# A minibinder against a pyridoxamine 5'-phosphate oxidase family protein

The binder covers the face and edge of a β-sheet, along with neighbouring proline-containing loops, on a pyridoxamine 5'-phosphate oxidase family protein from Actinomycetota. Every structure and binding effect described here is computed, not measured.

Target sequence: MSIAVELSDLPDTLAPYPWGYLVTVGPDLRAHVLAVPTRFLGGTFLFEAGRSTRANAAARPEVTLVFPPIEPHGYSLLVDGSAVVHDAHIEVRPSTAVLHRPAITASE

Starting binder, 75 residues: MLRRYEIVVDPGEDREALRDDLREVFAEAGIDVDVEETPEGVRATAELPADDEGRYDVFAAIAIALHRTYRRLSQ

Predicted complex (target, then binder):
């Protein structure tokens, strides 16, 4: 079950999520995941990333950030965005955001 | 139409804990998953509909499992 989040609401929606996970796609076409602290300023996410993650995001800039809930059975926040790669950092500009729970959990 | 999702995560020394947490979280979400420890890290493979809900299910489960593993280690 997914609930759309307006990008203008994103700063308030992000408040309970101290930690996120950046999903990028490598040359092996597998998803790779990097844990990042939540940092959203000026309409973009900014975080440090190593060589592999930066290479993935440069080649395939459509990425997803996933913010898991602190409480059991809560909503995850998923943000799809476009990456801009810098020397040691990645900037992600959000395009869509949703709050998500699995369909089976929602039926409980 | 089903799509195969293959995700590789390296938690360092905590591969067994992450494997167990991945299996548990995917089961809680009602998703069949194959989880193996490999030299590259822990690999999770699932087949779900090729749409945004399927992608959200998989990505959310991965993040929840990682968070559970890391939170346990930080205590």
């Amino acid at each position: 079950m997914s609930i759309a989040v307006e990008l203008s609401d994103l700063p308030d929606t992000l408040a309970p999520y101290p930690w996120g996970y950046l999903v990028t796609v490598g040359p092996d076409l597998r998803a790779h995941v990097l844990a990042v602290p939540t940092r959203f300023l000026g309409g973009t996410f900014l975080f440090e990333a190593g060589r592999s993650t930066r290479a993935n995001a440069a080649a395939r800039p459509e990425v997803t950030l996933v913010f898991p809930p602190i409480e059991p059975h809560g909503y995850s926040l998923l943000v799809d965005g476009s990456a801009v790669v810098h020397d040691a950092h990645i900037e992600v500009r959000p395009s869509t955001a949703v709050l998500h729970r699995p369909a089976i959990t929602a039926s409980e | 139409m089903l799509r195969r999702y293959e995700i590789v995560v390296d938690p360092g020394e905590d591969r067994e804990a992450l494997r167990d947490d991945l299996r548990e979280v995917f089961a809680e979400a009602g998703i069949d998953v194959d989880v193996e420890e490999t030299p590259e890290g822990v690999r999770a493979t699932a087949e779900l509909p090729a749409d945004d809900e399927g992608r959200y299910d998989v990505f959310a489960a991965i993040a929840i499992a990682l968070h559970r593993t890391y939170r346990r280690l930080s205590q």

The binder's first strand pairs with the target's backbone at Ala31. Its second helix lies across target Tyr21, Val23, Val66 and Leu78, with polar contacts around them.

## Round 1: I7V

Q: What comes of trimming binder Ile7, in the first strand, to valine?

A: The mutation is predicted to be tolerated but brings no gain, so Ile7 stays. Both side chains rest against target Ala31, suggesting that the extra carbon adds little.

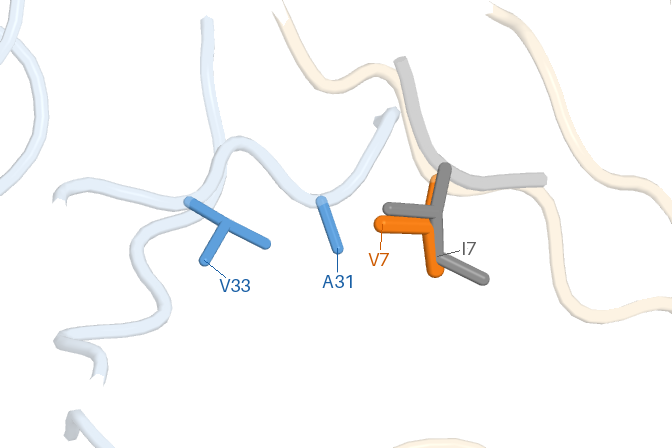
I7V beside target Ala31 and Val33, with the old side chain gray, the new one orange and target residues blue. These views use one predicted model apiece and draw its polar contacts as dashes; some don't hold up in repeat predictions, and the text doesn't count them.

## Round 2: E6Q/F59S

Q: How does the binder fare with glutamine at strand position 6 and serine at helix position 59?

A: It underperforms severely in silico and is dropped. Originally, Glu6 forms a salt bridge with target Arg30, and Phe59 covers target Val23, Thr64 and Val66. The mutant cannot be placed reliably on the target. Losing the charge, the ring or both could be responsible.

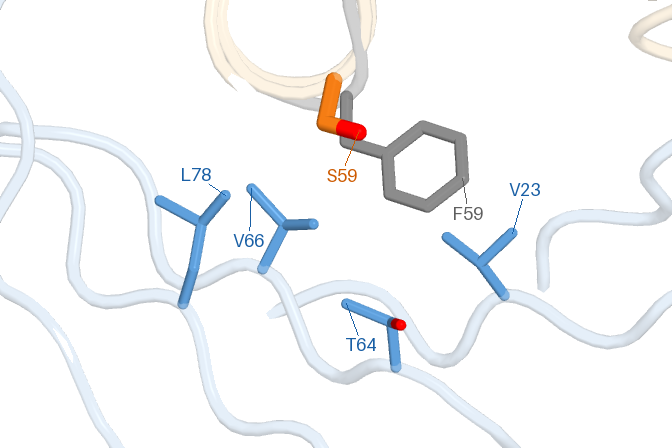
F59S with target Val23, Thr64, Val66 and Leu78.

## Round 3: V8I/F59Y

Q: What if binder Phe59 becomes tyrosine while strand residue Val8 becomes isoleucine?

A: The pair outperforms the start in silico and becomes the best design so far. Ile8 retains valine's contact with target Arg30 and its backbone bond to Ala31, and also reaches His32. Tyr59 covers the same three residues as phenylalanine. Extra strand packing may explain the gain, though neither mutation is tested alone.

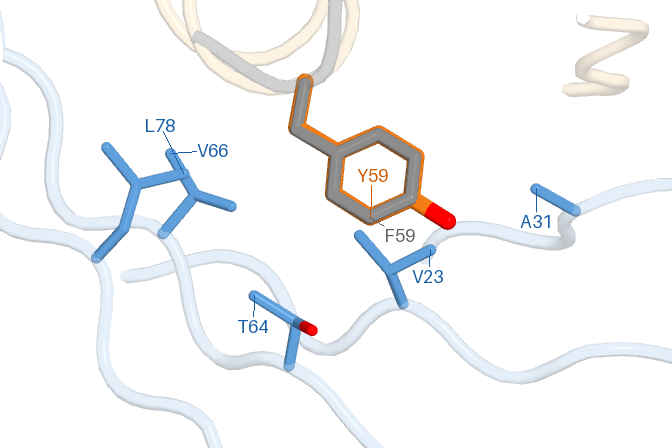
F59Y with target Val23, Ala31, Thr64, Val66 and Leu78.

## Round 4: Y56R

Q: What does arginine do in place of Tyr56, early in the binder's second helix?

A: It is predicted to be damaging, and tyrosine stays. Tyr56 lies against target Ser2, Leu78, Val98 and His100. Arginine hydrogen-bonds to Ser2 and touches the other three, while binder His67 gains packing against target Trp19 and Tyr21. Despite these additions, a ring probably suits this partly hydrophobic patch better than a flexible, charged chain.

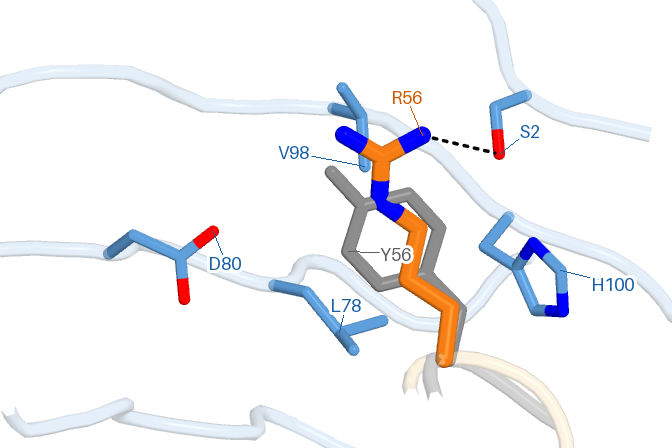
Y56R among target Ser2, Leu78, Asp80, Val98 and His100.

## Round 5: V9L/D57N

Q: How do leucine at binder strand position 9 and asparagine at helix position 57 compare?

A: Together they underperform the best design so far by a wide margin in silico, and neither is kept. Leu9 still touches target Val33, and Asn57 still hydrogen-bonds to target His100. However, binder Ile8 loses target His32, and binder Tyr56 loses target Ser2. Leucine may shift the fit, or neutral asparagine may be a weaker partner for histidine.

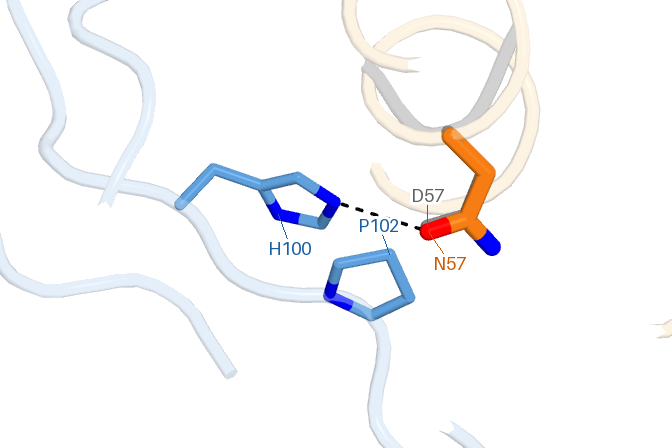
D57N near target His100 and Pro102.

## Round 6: A44L/R71E

Q: What follows from enlarging Ala44 in the binder's third strand and reversing the charge of Arg71 in its second helix?

A: The combination is predicted to be damaging and is discarded. Position 44 has no lasting target contact either way, and Glu71 loses arginine's glancing contact with target Ile70. That small loss explains little, and leucine might also crowd the binder's own fold.

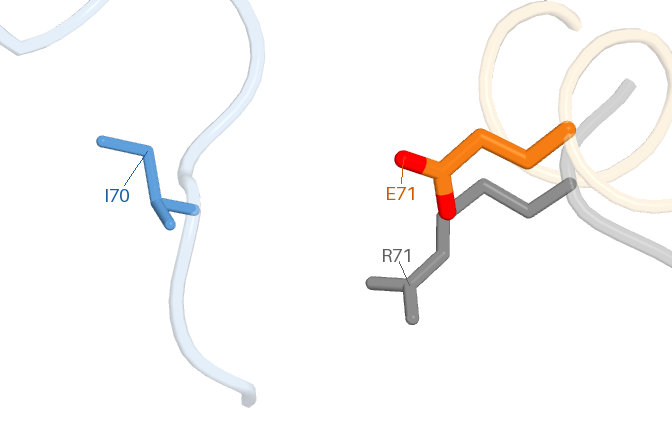
R71E near target Ile70.

## Round 7: D20E

Q: What is the effect of lengthening Asp20, in the binder's first helix, to glutamate?

A: Performance is essentially unchanged in silico, and Asp20 remains. Neither acid makes steady contact with the target. A backbone hydrogen bond appears between binder Ile8 and target Val33 without evident benefit.

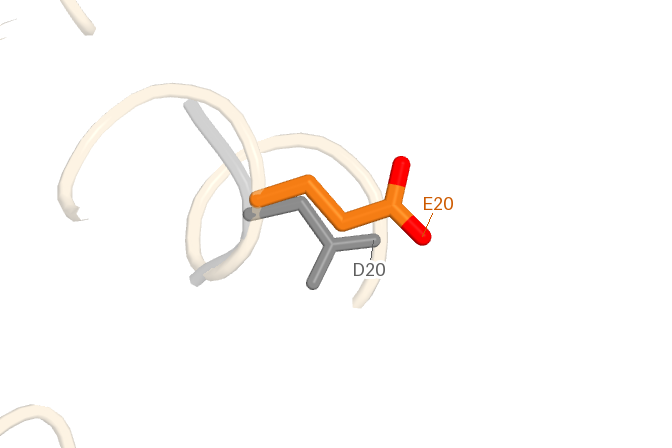
D20E, with no target residue close enough to draw.

## Round 8: I8V/Y56R

Q: How does arginine at binder position 56 fare when Ile8 reverts to valine?

A: This variant underperforms in silico and is set aside. Val8 keeps the backbone bond to target Ala31 but gives up His32, while Arg56 makes the same contacts as in round 4. Because Y56R is unfavorable alone, the reversion's share is unclear.

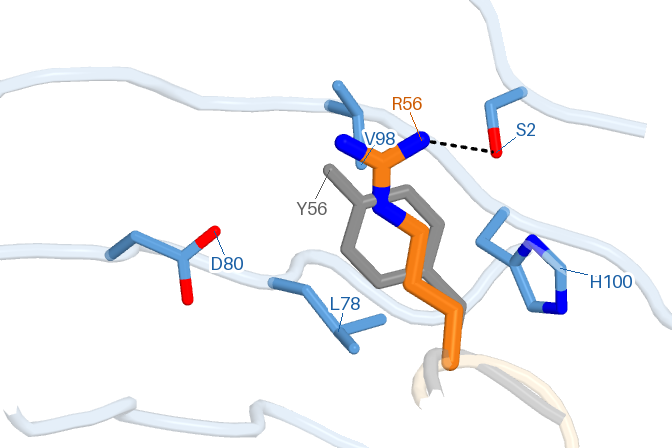
Y56R with target Ser2, Leu78, Asp80, Val98 and His100.

## Round 9: E53S/Y56I

Q: What happens with serine and isoleucine at positions 53 and 56 of the binder's second helix?

A: The prediction is heavy damage, so neither is retained. Ser53 loses glutamate's hydrogen bond to target Ser2, and Ile56 reaches only Leu78 and His100 of tyrosine's partners. Binder Glu28 and Ala29 now meet target Ile104, but contacts with target His32, Pro69 and Pro102 disappear. The smaller side chains may let the binder settle differently.

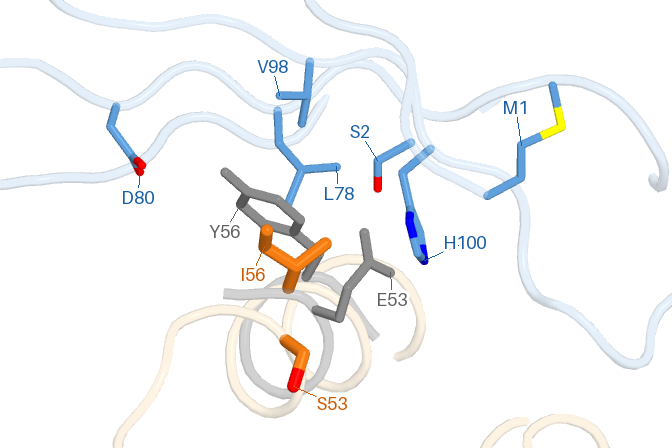
E53S/Y56I with target Met1, Ser2, Leu78, Val98 and His100.

## Round 10: E6D

Q: What comes of shortening binder Glu6, in the first strand, to aspartate?

A: The mutation is predicted to be advantageous and joins V8I/F59Y in the best design so far. Asp6 keeps the packing and salt bridge with target Arg30 and the backbone bond to Ala31. These unchanged contacts do not explain the gain, although a shorter chain may lose less freedom on pairing with arginine.

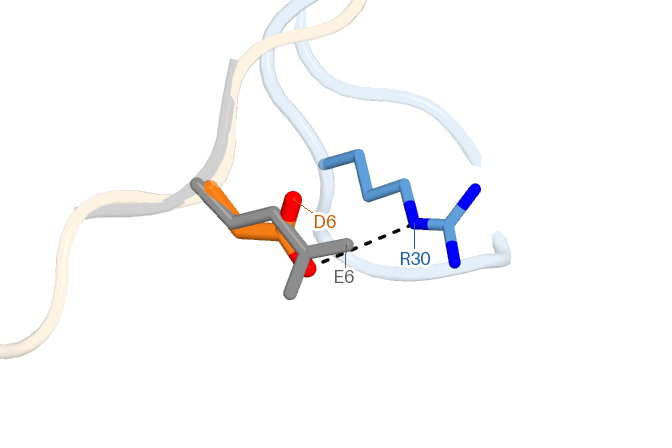
E6D beside target Arg30.

## Round 11: E53M/Y59M

Q: How does the binder's second helix respond to methionines at positions 53 and 59?

A: The design greatly underperforms in silico and is rejected. Met53 trades the hydrogen bond to target Ser2 for packing against His100. Met59 keeps target Val23 and Val66 but exchanges Thor64 for Leu78. A flat ring may cover this sheet better, though the lost hydrogen bond could also matter.

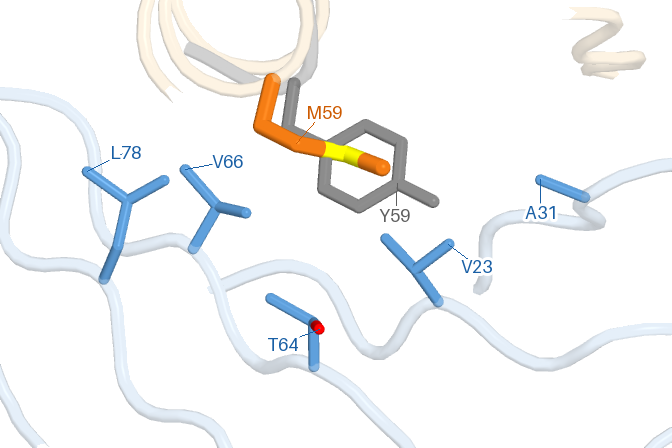
Y59M with target Val23, Ala31, Thr64, Val66 and Leu78.

## Round 12: A29R/H67R

Q: What if arginine replaces both Ala29 in the binder's first helix and His67 in its second?

A: The pair is predicted to be damaging and is not adopted. Arg29 leans on target Pro102, which alanine only grazes. Arg67 keeps target Pro68 and bonds to the Pro69 backbone, but loses histidine's hydrogen bonds to Tyr21. That loss may outweigh the gains, which include contacts from binder Glu53 to target Met1 and His100.

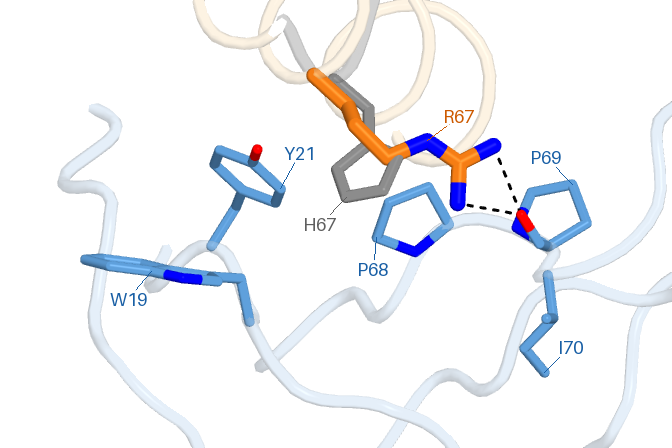
H67R with target Trp19, Tyr21, Pro68, Pro69 and Ile70.

## Round 13: I7V/D10E

Q: What results when binder Ile7 becomes valine and loop residue Asp10 becomes glutamate?

A: In silico, this underperforms the best design so far, which stands. Val7 still touches target Ala31, neither acid at position 10 holds a target contact, and binder Glu53 gains a bond to the target's Met1 backbone. Nothing here accounts for the decline.

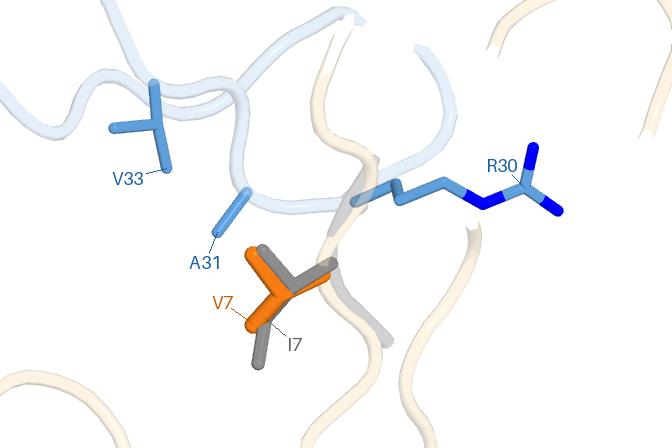
I7V with target Arg30, Ala31 and Val33.

## Round 14: E53Y/L66V

Q: How do tyrosine at 53 and valine at 66 fare in the binder's second helix?

A: They are predicted to be tolerated, with no advantage, and are not carried forward. Tyr53 rests against target Ser2 instead of hydrogen-bonding to it. Val66 keeps target Tyr21 but loses Val33, and Tyr21 loses its backbone bond with binder His67 and its packing with binder Tyr70. Either these contacts are dispensable or the mutations offset each other.

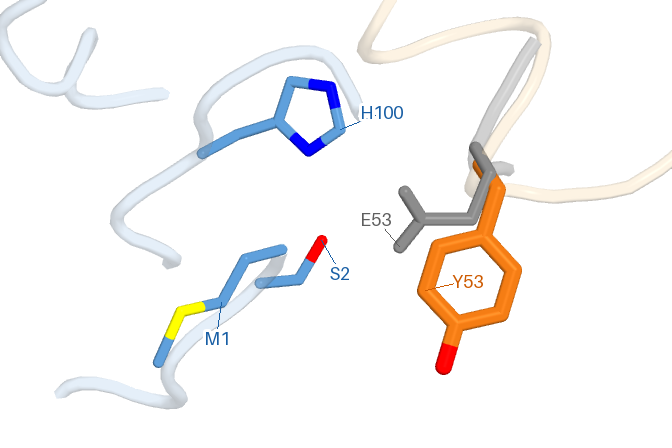
E53Y near target Met1, Ser2 and His100.

## Round 15: D10E

Q: What does glutamate at binder loop position 10 do alone?

A: It underperforms in silico, so Asp10 stays. Glu10 merely brushes target Val33, while aspartate makes no steady contact, so the cause may lie in the loop's own shape. This mutation could also account for round 13.

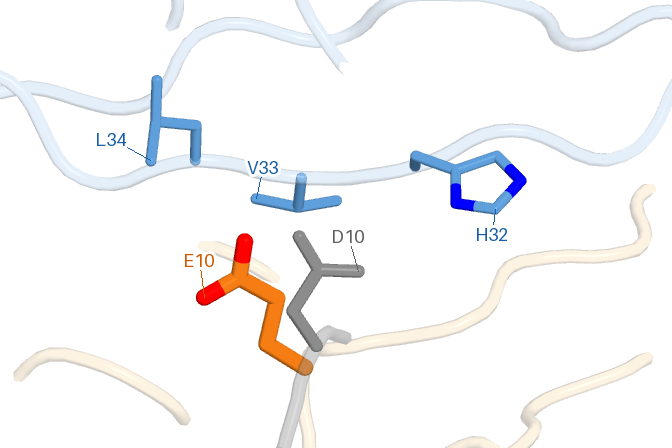
D10E near target His32, Val33 and Leu34.

## Round 16: I8M/L66W

Q: What happens with methionine at binder strand position 8 and tryptophan at helix position 66?

A: The pair is predicted to be highly damaging and is dropped. Met8 preserves the backbone pairing but loses target His32. Trp66 keeps target Tyr21 and touches Ala35 instead of Val33. Binder Val9 also loses Val33, and binder Tyr70 loses Tyr21, despite a new bond from binder Glu53 to target His100. The bulky indole may push its neighbours away, though methionine could contribute.

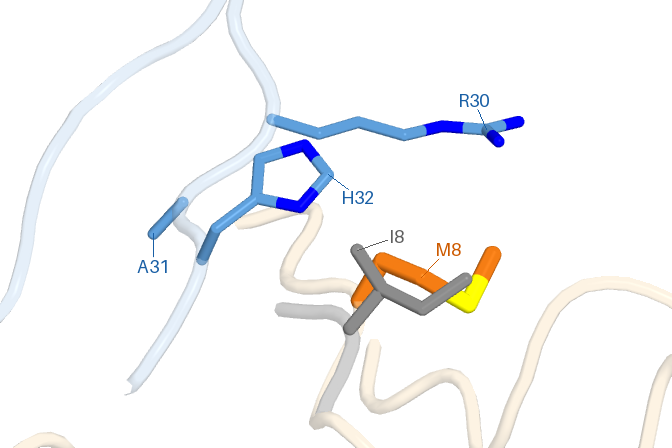
I8M with target Arg30, Ala31 and His32.

## The design carrying E6D/V8I/F59Y

The best design overall combines rounds 3 and 10. It outperforms the start in silico and has a confidently modelled interface.

Final sequence: MLRRYDIIVDPGEDREALRDDLREVFAEAGIDVDVEETPEGVRATAELPADDEGRYDVYAAIAIALHRTYRRLSQ

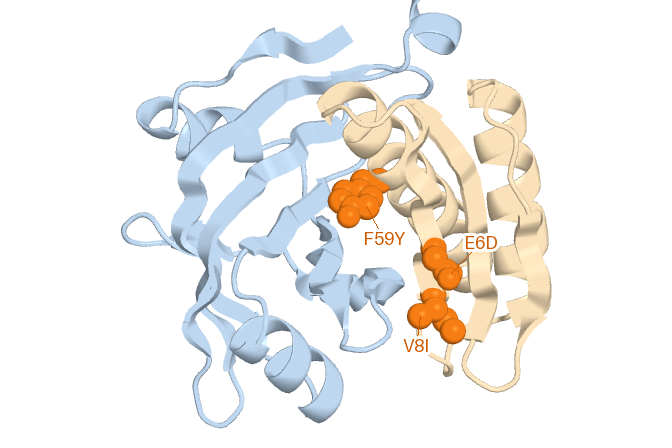
The final complex, with the target pale blue, the binder pale orange and the E6D/V8I/F59Y side chains as orange spheres.

## What this target wants from a binder

At the sheet's edge, the predictions favor a strand paired with target Ala31. It carries a short acid at binder position 6 for target Arg30, and β-branched residues at 7 to 9, with Ile8 reaching target His32.

Across the sheet's face, they favor aromatic residues at binder position 56, over target Leu78 and Val98, and at 59, over target Val23, Thor64 and Val66. The favored design surrounds these with polar links from binder Arg55, Asp57 and His67 to target Asp80, His100 and Tyr21, respectively, although Arg55 is never varied.

The predictions argue against arginine at binder position 56 and glutamate at 10. With less certainty, because the mutations come in pairs, they also discourage losing the ring at 56 or 59, neutralizing the acids at 6 or 57, replacing His67 with arginine, and adding bulk at 9 or 66.